# Antibody substitutions against a bacterial cyclic nucleotide-binding domain-containing protein

The antibody Fv covered a mixed surface on its target, a bacterial cyclic nucleotide-binding domain-containing protein. Helices offered a hydrophobic patch edged with acidic side chains, while neighbouring strands and loops exposed backbone groups for hydrogen bonding. All structures here were modelled, so every effect on binding is a prediction rather than a measurement.

Target sequence: MLWLGWIKSAVSRMSSICLLDTSIFLNILDVPNRNRERAEVLDKFAEYIELGCRFIIPMATVIETGNHIAQNGDGNIRRAVAQLFVDTLEQTFTNTAPFRISEWDSQHQIRQWMKAFPAHAQRNKSASRTGEGTSFGDLSIIKEFERTCSKFPMSEVFIWSLDEDLSAYHQGQPKPAP

Starting design: VH: QVQLQESGPGLVKPSETLSLTCTVSGGSISGSNVHWGWIRQPPGKGLEWIGSISYNGIANYNPSLKSRVTISVDTSKNQFSLKMNSMTAADTAVYYCARFNILNTWDGVYRLKFYVAYWGQGTLVTVSS VL: QSALTQPPSVSGAPGQRVAISCTGSSADKFLDRDFHWYQQLPRTAPKLLIYGNDERPSGVPDRFSGSQSGTSASLVITGLQPEDEADYFCQSILAWPFTVVFGTGTKVTVL

Folding the sequences together gives this model.
């Protein structure tokens, strides 16, 4: 009884771990022309923060977000949004943004998962998205999700995405609010 | 122990720029678990955070003031500073420099504590012709 | 703009208990649940009194205690003393974009 109650209490106090994809991060940053879902994304962001969720930004998300910013608007707009992006990443490193950026995959890690890419590229992204497969960037995020699940087997872990195939990656059940 | 001392003018004309410096003694400005910043208090009123900066120059600002505020740090002098443009009578206040502690945990539940550990004595800045 | 709501004043006789509420707005979706408290004696700088909802720094008497529930926090002073007559401010943050928010302040009067 007491031992089991202690285990349940410890598990229920651990918050979810949430990996952000590019679609989410573009909305959080309010990137012009890539921010149409911002109201919904901010509502979820606030909900997850209230639950004490731990946010991970995969390196693929960082790179893809930077690419979209550099391809957006005129030069003055691109400069301003790029500055916001850099400021947000620096705030992450100085603990005034609620994220943690994942490390680069080592050559060893990449060699371990890159053999899966031909099969991922062959499959339709979803039943409704038959003209494309899983991108290499998406595979990188999926592998970060898998490593996170292994490192935190007792935590809820999920990919937060507006993309239906990435949002299917989930370990565990949502925890009640503290 | 750690002491913070504001310096700068006590009188500023409308539309001019306020410049304040905070000198840190009894400790180094170069800590990774601290931020340095400015808080003001109009006479008889409450506290308003202006902004804060890490030792390596990464700043956060009150959104309502961001367009006219710059905070900078000079680690070689153990100082940080405030520059506020376009001053008006509404900016008359006691200005405090501050050391913020930042405590971040990631085990179990994400927690961020950000609070003022040390306050300067404050300096009254009056905006008047 | 964003502020934490506190009662403008509370009072008590020496030895009594007083409580000060600190309430976040429902409009502040990103309000953090860690609250800190400062005491400001007349014509002095504020001083840290409570951090992390309920932690007392060294030198703060144990008659000061803090608690938190939801988007609200409370500071309790038991055994009220004349030197406790001061202004009290709560403080938290908005997690996104990062913003420090202070309470409106409460004057404690010792009768």

Numbering is sequential along each chain. Antibody residues carry a VH or VL label, and all others belong to the target. Each step was made from, and compared with, the reference: the leading design at that point, initially the starting one.

## 1. VL position 98

Serine in place of VL Phe98 had a strongly negative predicted effect. The ring had rested against target Thr96. Serine still touched that residue and hydrogen-bonded to its backbone, but VH His35 and VH Gly108 lost their bonds to Thr94 and Arg54, respectively. Hydrophobic bulk here probably supported the surrounding interface.

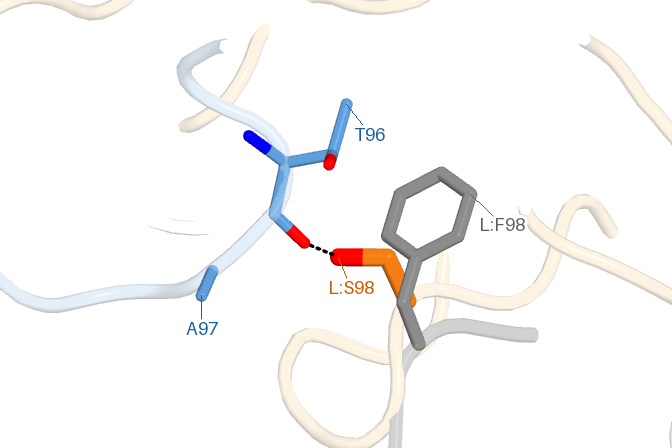
Serine (orange) in place of VL Phe98 (gray), with target Thr96 and Ala97 (blue). Here and below, any dashes link polar atoms that lie close in one sampled model; the discussion ignores those that don't recur across predictions.

## 2. VH positions 106 and 108

With glutamine in place of VH Trp106 and threonine in place of VH Gly108, the predicted effect was strongly negative. Tryptophan had covered target Arg54, Phe55, Ile56 and Arg100, while the glycine backbone had bonded to Ser15 and Arg54. The variant could not be placed reliably. Losing the broad indole surface was a plausible cause, but neither substitution was isolated.

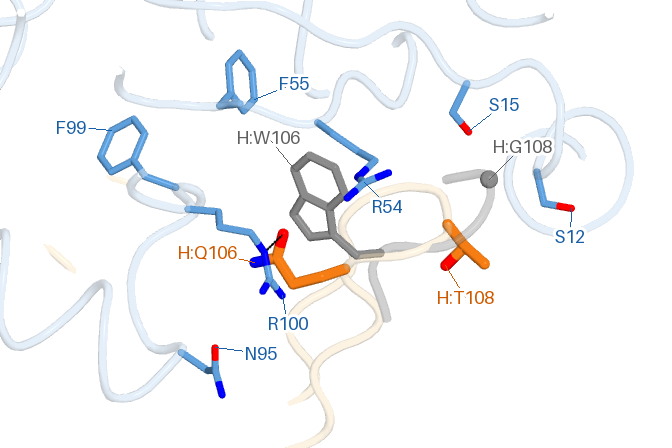
Glutamine in place of VH Trp106 and threonine in place of VH Gly108, with target Ser15, Arg54, Phe55 and Arg100.

## 3. VH position 110

Leucine in place of VH Tyr110 gave a large negative predicted effect. Tyrosine had lain against target Arg54 and Pro98, its backbone bonded to that of Gly52. The variant's binding position was uncertain, but a flat ring may suit the arginine and proline surfaces better than a branched side chain.

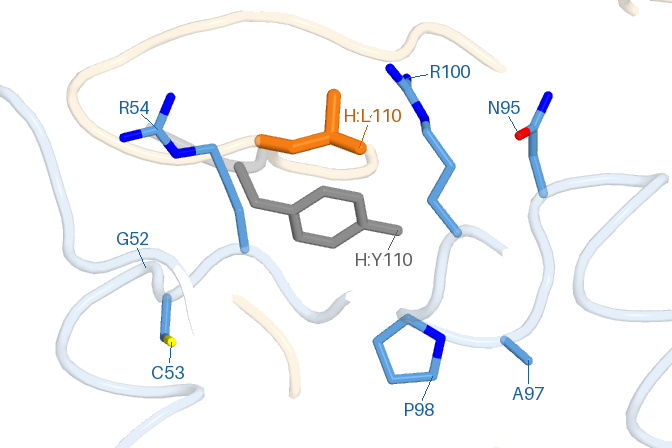
Leucine in place of VH Tyr110, overlaid on the earlier design's pose, with target Gly52, Arg54 and Pro98.

## 4. VH position 54 and VL position 30

This step put glycine in place of VH Ser54 and tyrosine in place of VL Phe30, and the predicted effect was negative. Glycine gave up the contact with target Thr94, and nearby VH Ile58 lost Gln91. Tyrosine stayed against Phe45, Ala46 and Ile49 and bonded to the Leu42 backbone, while VH Tyr55 gained a bond to the Phe93 backbone. The new bonds apparently did not compensate, though either substitution could have caused the decline.

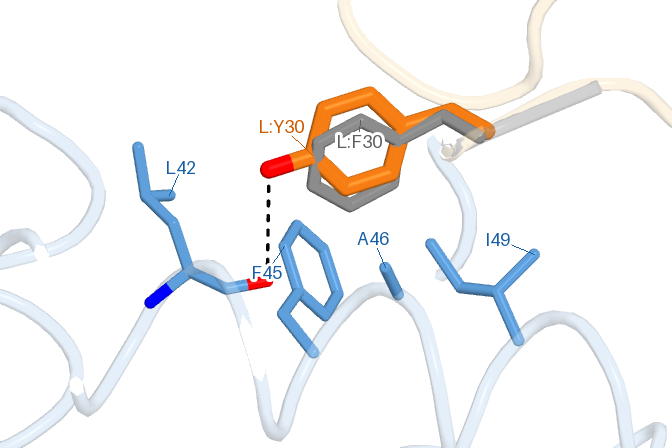
Tyrosine in place of VL Phe30, with target Leu42, Phe45, Ala46 and Ile49.

## 5. VL position 96

The predicted effect of phenylalanine in place of VL Trp96 was negative. The smaller ring kept target Ile28 and Phe45 but no longer reached Thr88, Pro98 or Phe99. This largely hydrophobic site seemed to need the span of an indole.

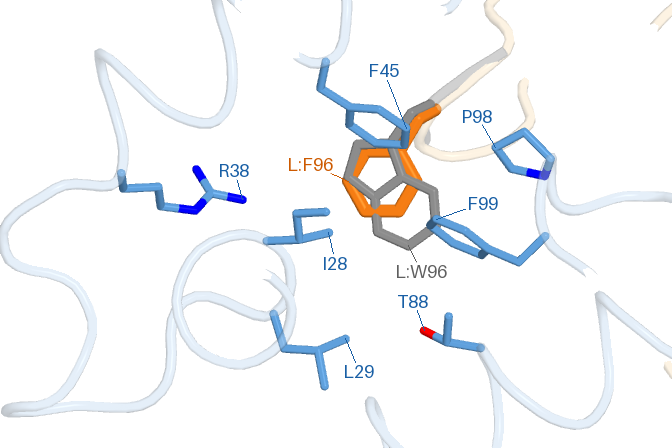
Phenylalanine in place of VL Trp96, with target Ile28, Phe45, Thr88, Pro98 and Phe99.

## 6. VH positions 60 and 110

Leucine in place of VH Asn60, paired with phenylalanine in place of VH Tyr110, had a strongly negative predicted effect. No dependable arrangement of the complex emerged. Asparagine had hydrogen-bonded to target Gln91 and Thr96, which a leucine side chain cannot do, whereas phenylalanine preserved the ring that had met Arg54 and Pro98. Chemistry thus pointed toward leucine, without proving it responsible.

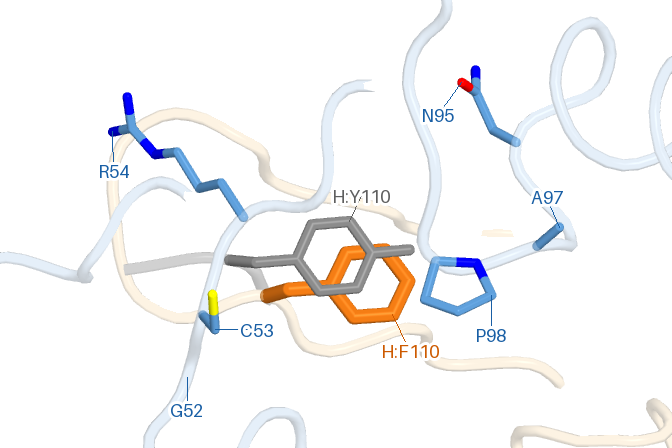
Phenylalanine in place of VH Tyr110, with target Gly52, Arg54 and Pro98.

## 7. VL position 95

Isoleucine in place of VL Ala95 had a positive predicted effect. Alanine had touched only target Ile49, while isoleucine also reached Pro98, probably filling space between these nonpolar side chains. This variant became the reference.

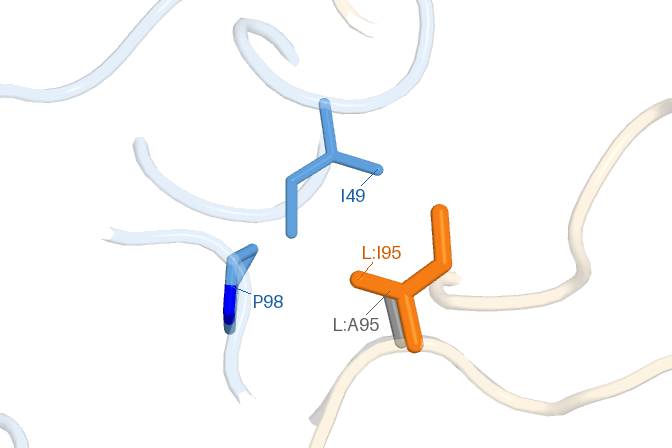
Isoleucine in place of VL Ala95, with target Ile49 and Pro98.

## 8. VH position 110 and VL position 32

For phenylalanine in place of VH Tyr110 with serine in place of VL Asp32, the predicted effect was positive. Phenylalanine kept the contacts with target Gly52, Arg54 and Pro98, and neither residue at VL 32 consistently touched the target. Elsewhere, VH Asn104 gained hydrogen bonds to Asn95, Ala97 and Arg100, although some contacts lapsed, including that of VL Trp96 with Pro98.

Neither substitution could be credited alone, and both entered the reference. Phenylalanine's acceptance here strengthened the suspicion against leucine in step 6.

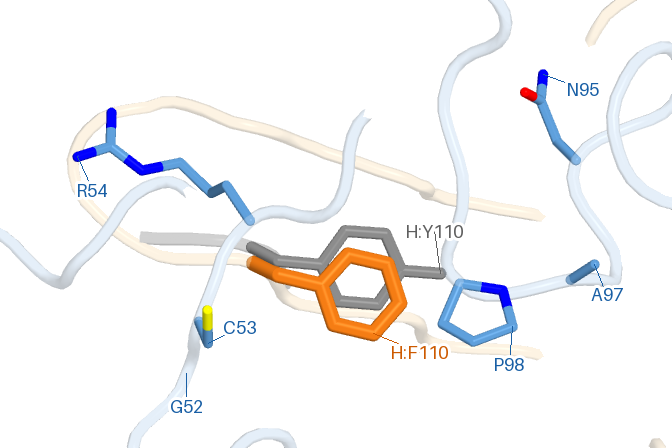
Phenylalanine in place of VH Tyr110, with target Gly52, Arg54, Asn95, Ala97 and Pro98.

## 9. VH position 58 and VL position 98

Valine in place of VH Ile58 and leucine in place of VL Phe98 were together about neutral in predicted effect. Valine kept target Glu90 and Thr94 and added Gln91, while leucine stayed against Thr96. Nearby contacts were traded, with VH His35 losing its Thr94 bond but touching Thr96. Leucine seemed to supply the bulk that serine had lacked. The reference stood.

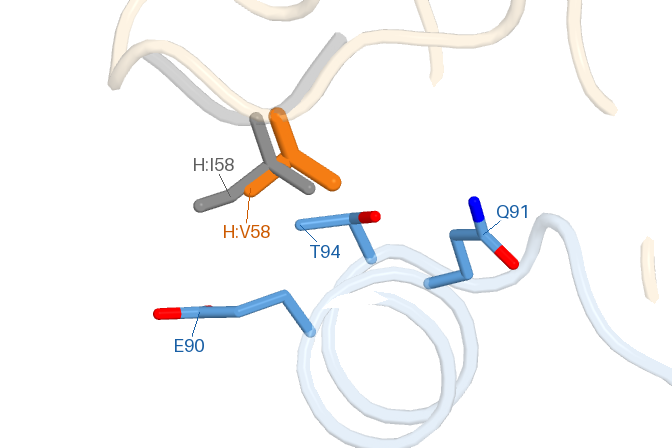
Valine in place of VH Ile58, with target Glu90, Gln91 and Thr94.

## 10. VH position 56 and VL position 95

Aspartate in place of VH Asn56 and proline in place of VL Ile95 produced a large negative predicted effect. Aspartate lost a marginal contact with target Thr94. Proline kept Ile49 and made a backbone bond to Gln91, but lost Pro98. Although VH Lys66 gained a salt bridge with Asp87, VH Asn60 lost its bonds to Gln91 and Thr96. Either the new charge or proline's constrained backbone may have disturbed this region.

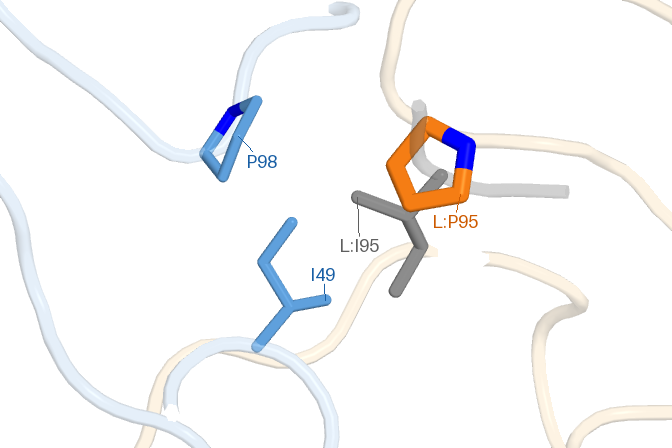
Proline in place of VL Ile95, with target Ile49 and Pro98.

## 11. VH position 58

On its own, valine in place of VH Ile58 left predicted binding essentially unchanged. Both side chains met target Glu90 and Thr94, suggesting that isoleucine's extra carbon added little. The reference kept isoleucine.

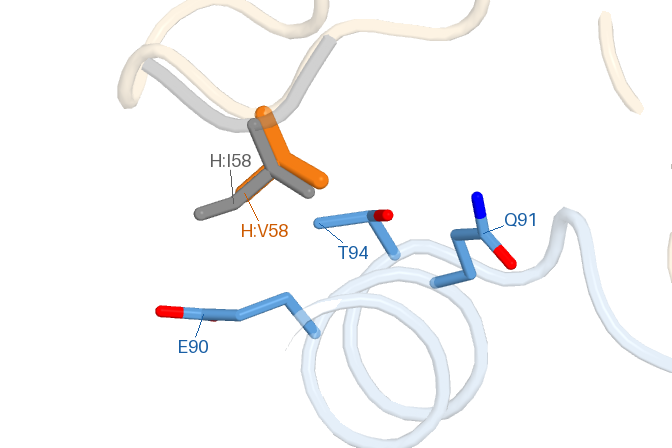
Valine in place of VH Ile58, with target Glu90, Gln91 and Thr94.

## 12. VH position 110 and VL position 30

With glutamate in place of VH Phe110 and leucine in place of VL Phe30, the predicted effect was strongly negative. Glutamate lost target Gly52, Arg54 and Pro98, forming no lasting salt bridge with the arginine. Leucine held Phe45 and Ala46 but lost Ile49, and VH Asn104 gave up bonds to Ala97 and Arg100. This fitted a need for a ring at VH 110, though leucine may have contributed.

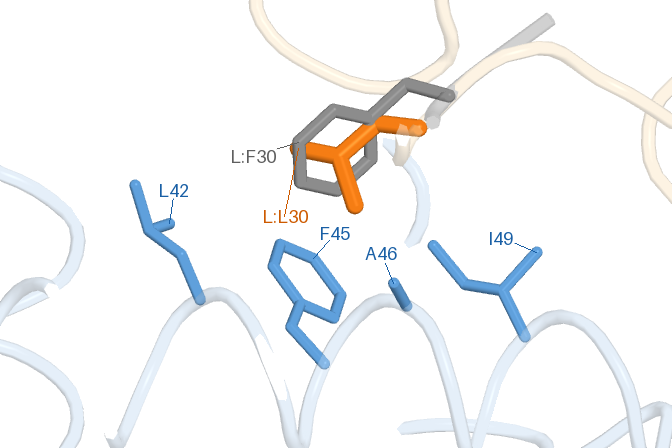
Leucine in place of VL Phe30, with target Leu42, Phe45, Ala46 and Ile49.

## 13. VH positions 108 and 109

Serine in place of VH Gly108, combined with threonine in place of VH Val109, had a roughly neutral predicted effect. Serine preserved the backbone bonds to target Ser15 and touched Met14. Threonine exchanged contact with Ser15 for a bond to the Gly52 backbone. The additions brought no evident advantage, and neither substitution was retained.

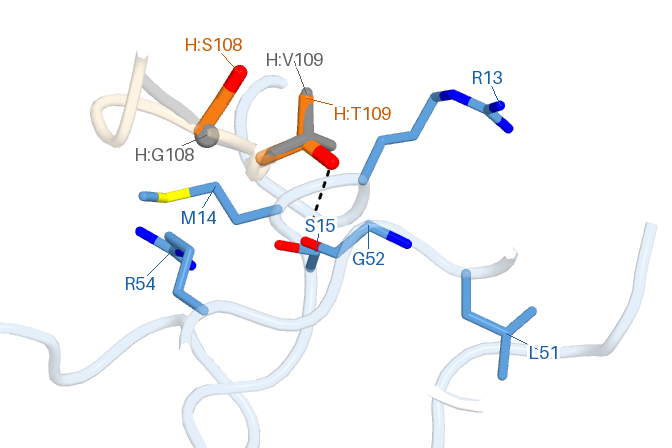
Serine in place of VH Gly108 and threonine in place of VH Val109, with target Met14, Ser15 and Gly52.

## 14. VH positions 60 and 109

The predicted effect of serine in place of VH Asn60 with histidine in place of VH Val109 was about neutral. Serine kept the bond to target Gln91 but not Thr96, and histidine met Gly52 instead of Ser15. A small polar residue at VH 60 appeared sufficient in this pairing. The reference did not change.

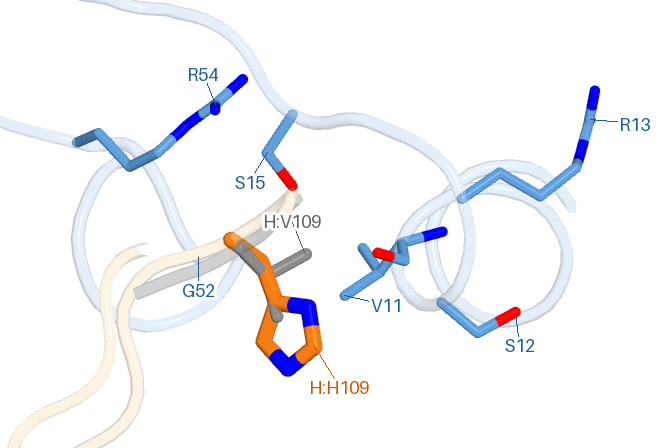
Histidine in place of VH Val109, with target Ser15, Gly52 and Arg54.

## 15. VH position 108 and VL position 98

Leucine in place of both VH Gly108 and VL Phe98 made little predicted difference. VH Leu108 kept the backbone bonds to target Ser15 and reached Arg13, Met14 and Arg54, while VL Leu98 retained Thr96. Losses elsewhere, including the VH His35 bond to Thr94, may have offset the gains. The pair was not carried forward.

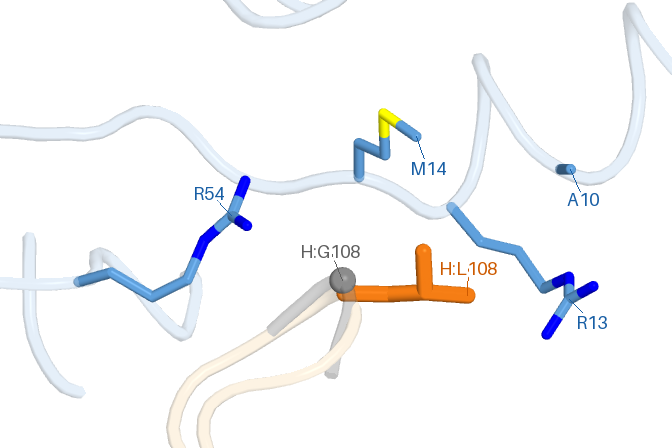
Leucine in place of VH Gly108, with target Arg13, Met14 and Arg54.

## The resulting design

The best design came from step 8 and surpassed the start in predicted binding. It carried isoleucine in place of VL Ala95, phenylalanine in place of VH Tyr110 and serine in place of VL Asp32.

Final design: VH: QVQLQESGPGLVKPSETLSLTCTVSGGSISGSNVHWGWIRQPPGKGLEWIGSISYNGIANYNPSLKSRVTISVDTSKNQFSLKMNSMTAADTAVYYCARFNILNTWDGVFRLKFYVAYWGQGTLVTVSS VL: QSALTQPPSVSGAPGQRVAISCTGSSADKFLSRDFHWYQQLPRTAPKLLIYGNDERPSGVPDRFSGSQSGTSASLVITGLQPEDEADYFCQSILIWPFTVVFGTGTKVTVL

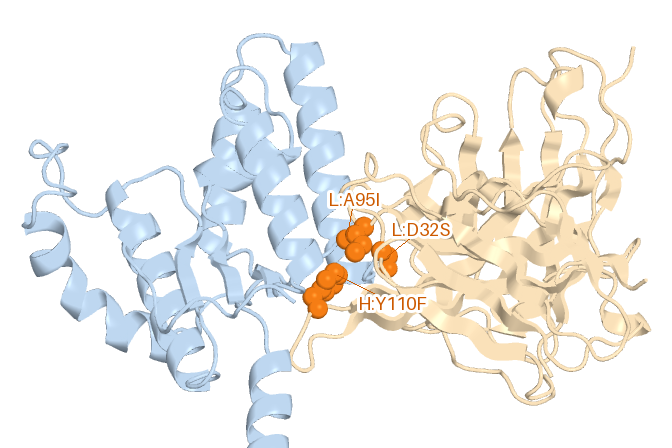
The whole final complex, with the target pale blue, the binder pale orange and side chains that differ from the start as orange spheres.

## What the predictions favor

On the helical patch, the predictions favored tryptophan at VL 96 against target Ile28 and Phe45, and isoleucine at VL 95 spanning Ile49 and Pro98. Along the strands and loops, they favored an aromatic ring at VH 110 against Arg54 and Pro98, and a bulky hydrophobic residue at VL 98 against Thr96. Paired substitutions gave less certain support for VL Phe30, VH Trp106 and a hydrogen-bonding side chain at VH 60 facing Gln91.

The hydrogen bonds of VH Asn104 and the salt bridges from VL Lys29 to Asp43 and VL Arg33 to Glu50 also featured in the final model, but those positions were never varied. VH 58 accepted valine, and VH 108 and VH 109 tolerated several side chains where the backbone bonds to Ser15 survived.

The predictions argued against shrinking VL 96, putting serine at VL 98 or removing the ring at VH 110, and more tentatively against leucine at VH 60 or proline at VL 95. An extra hydrogen bond was no reliable replacement for a well-fitted nonpolar surface.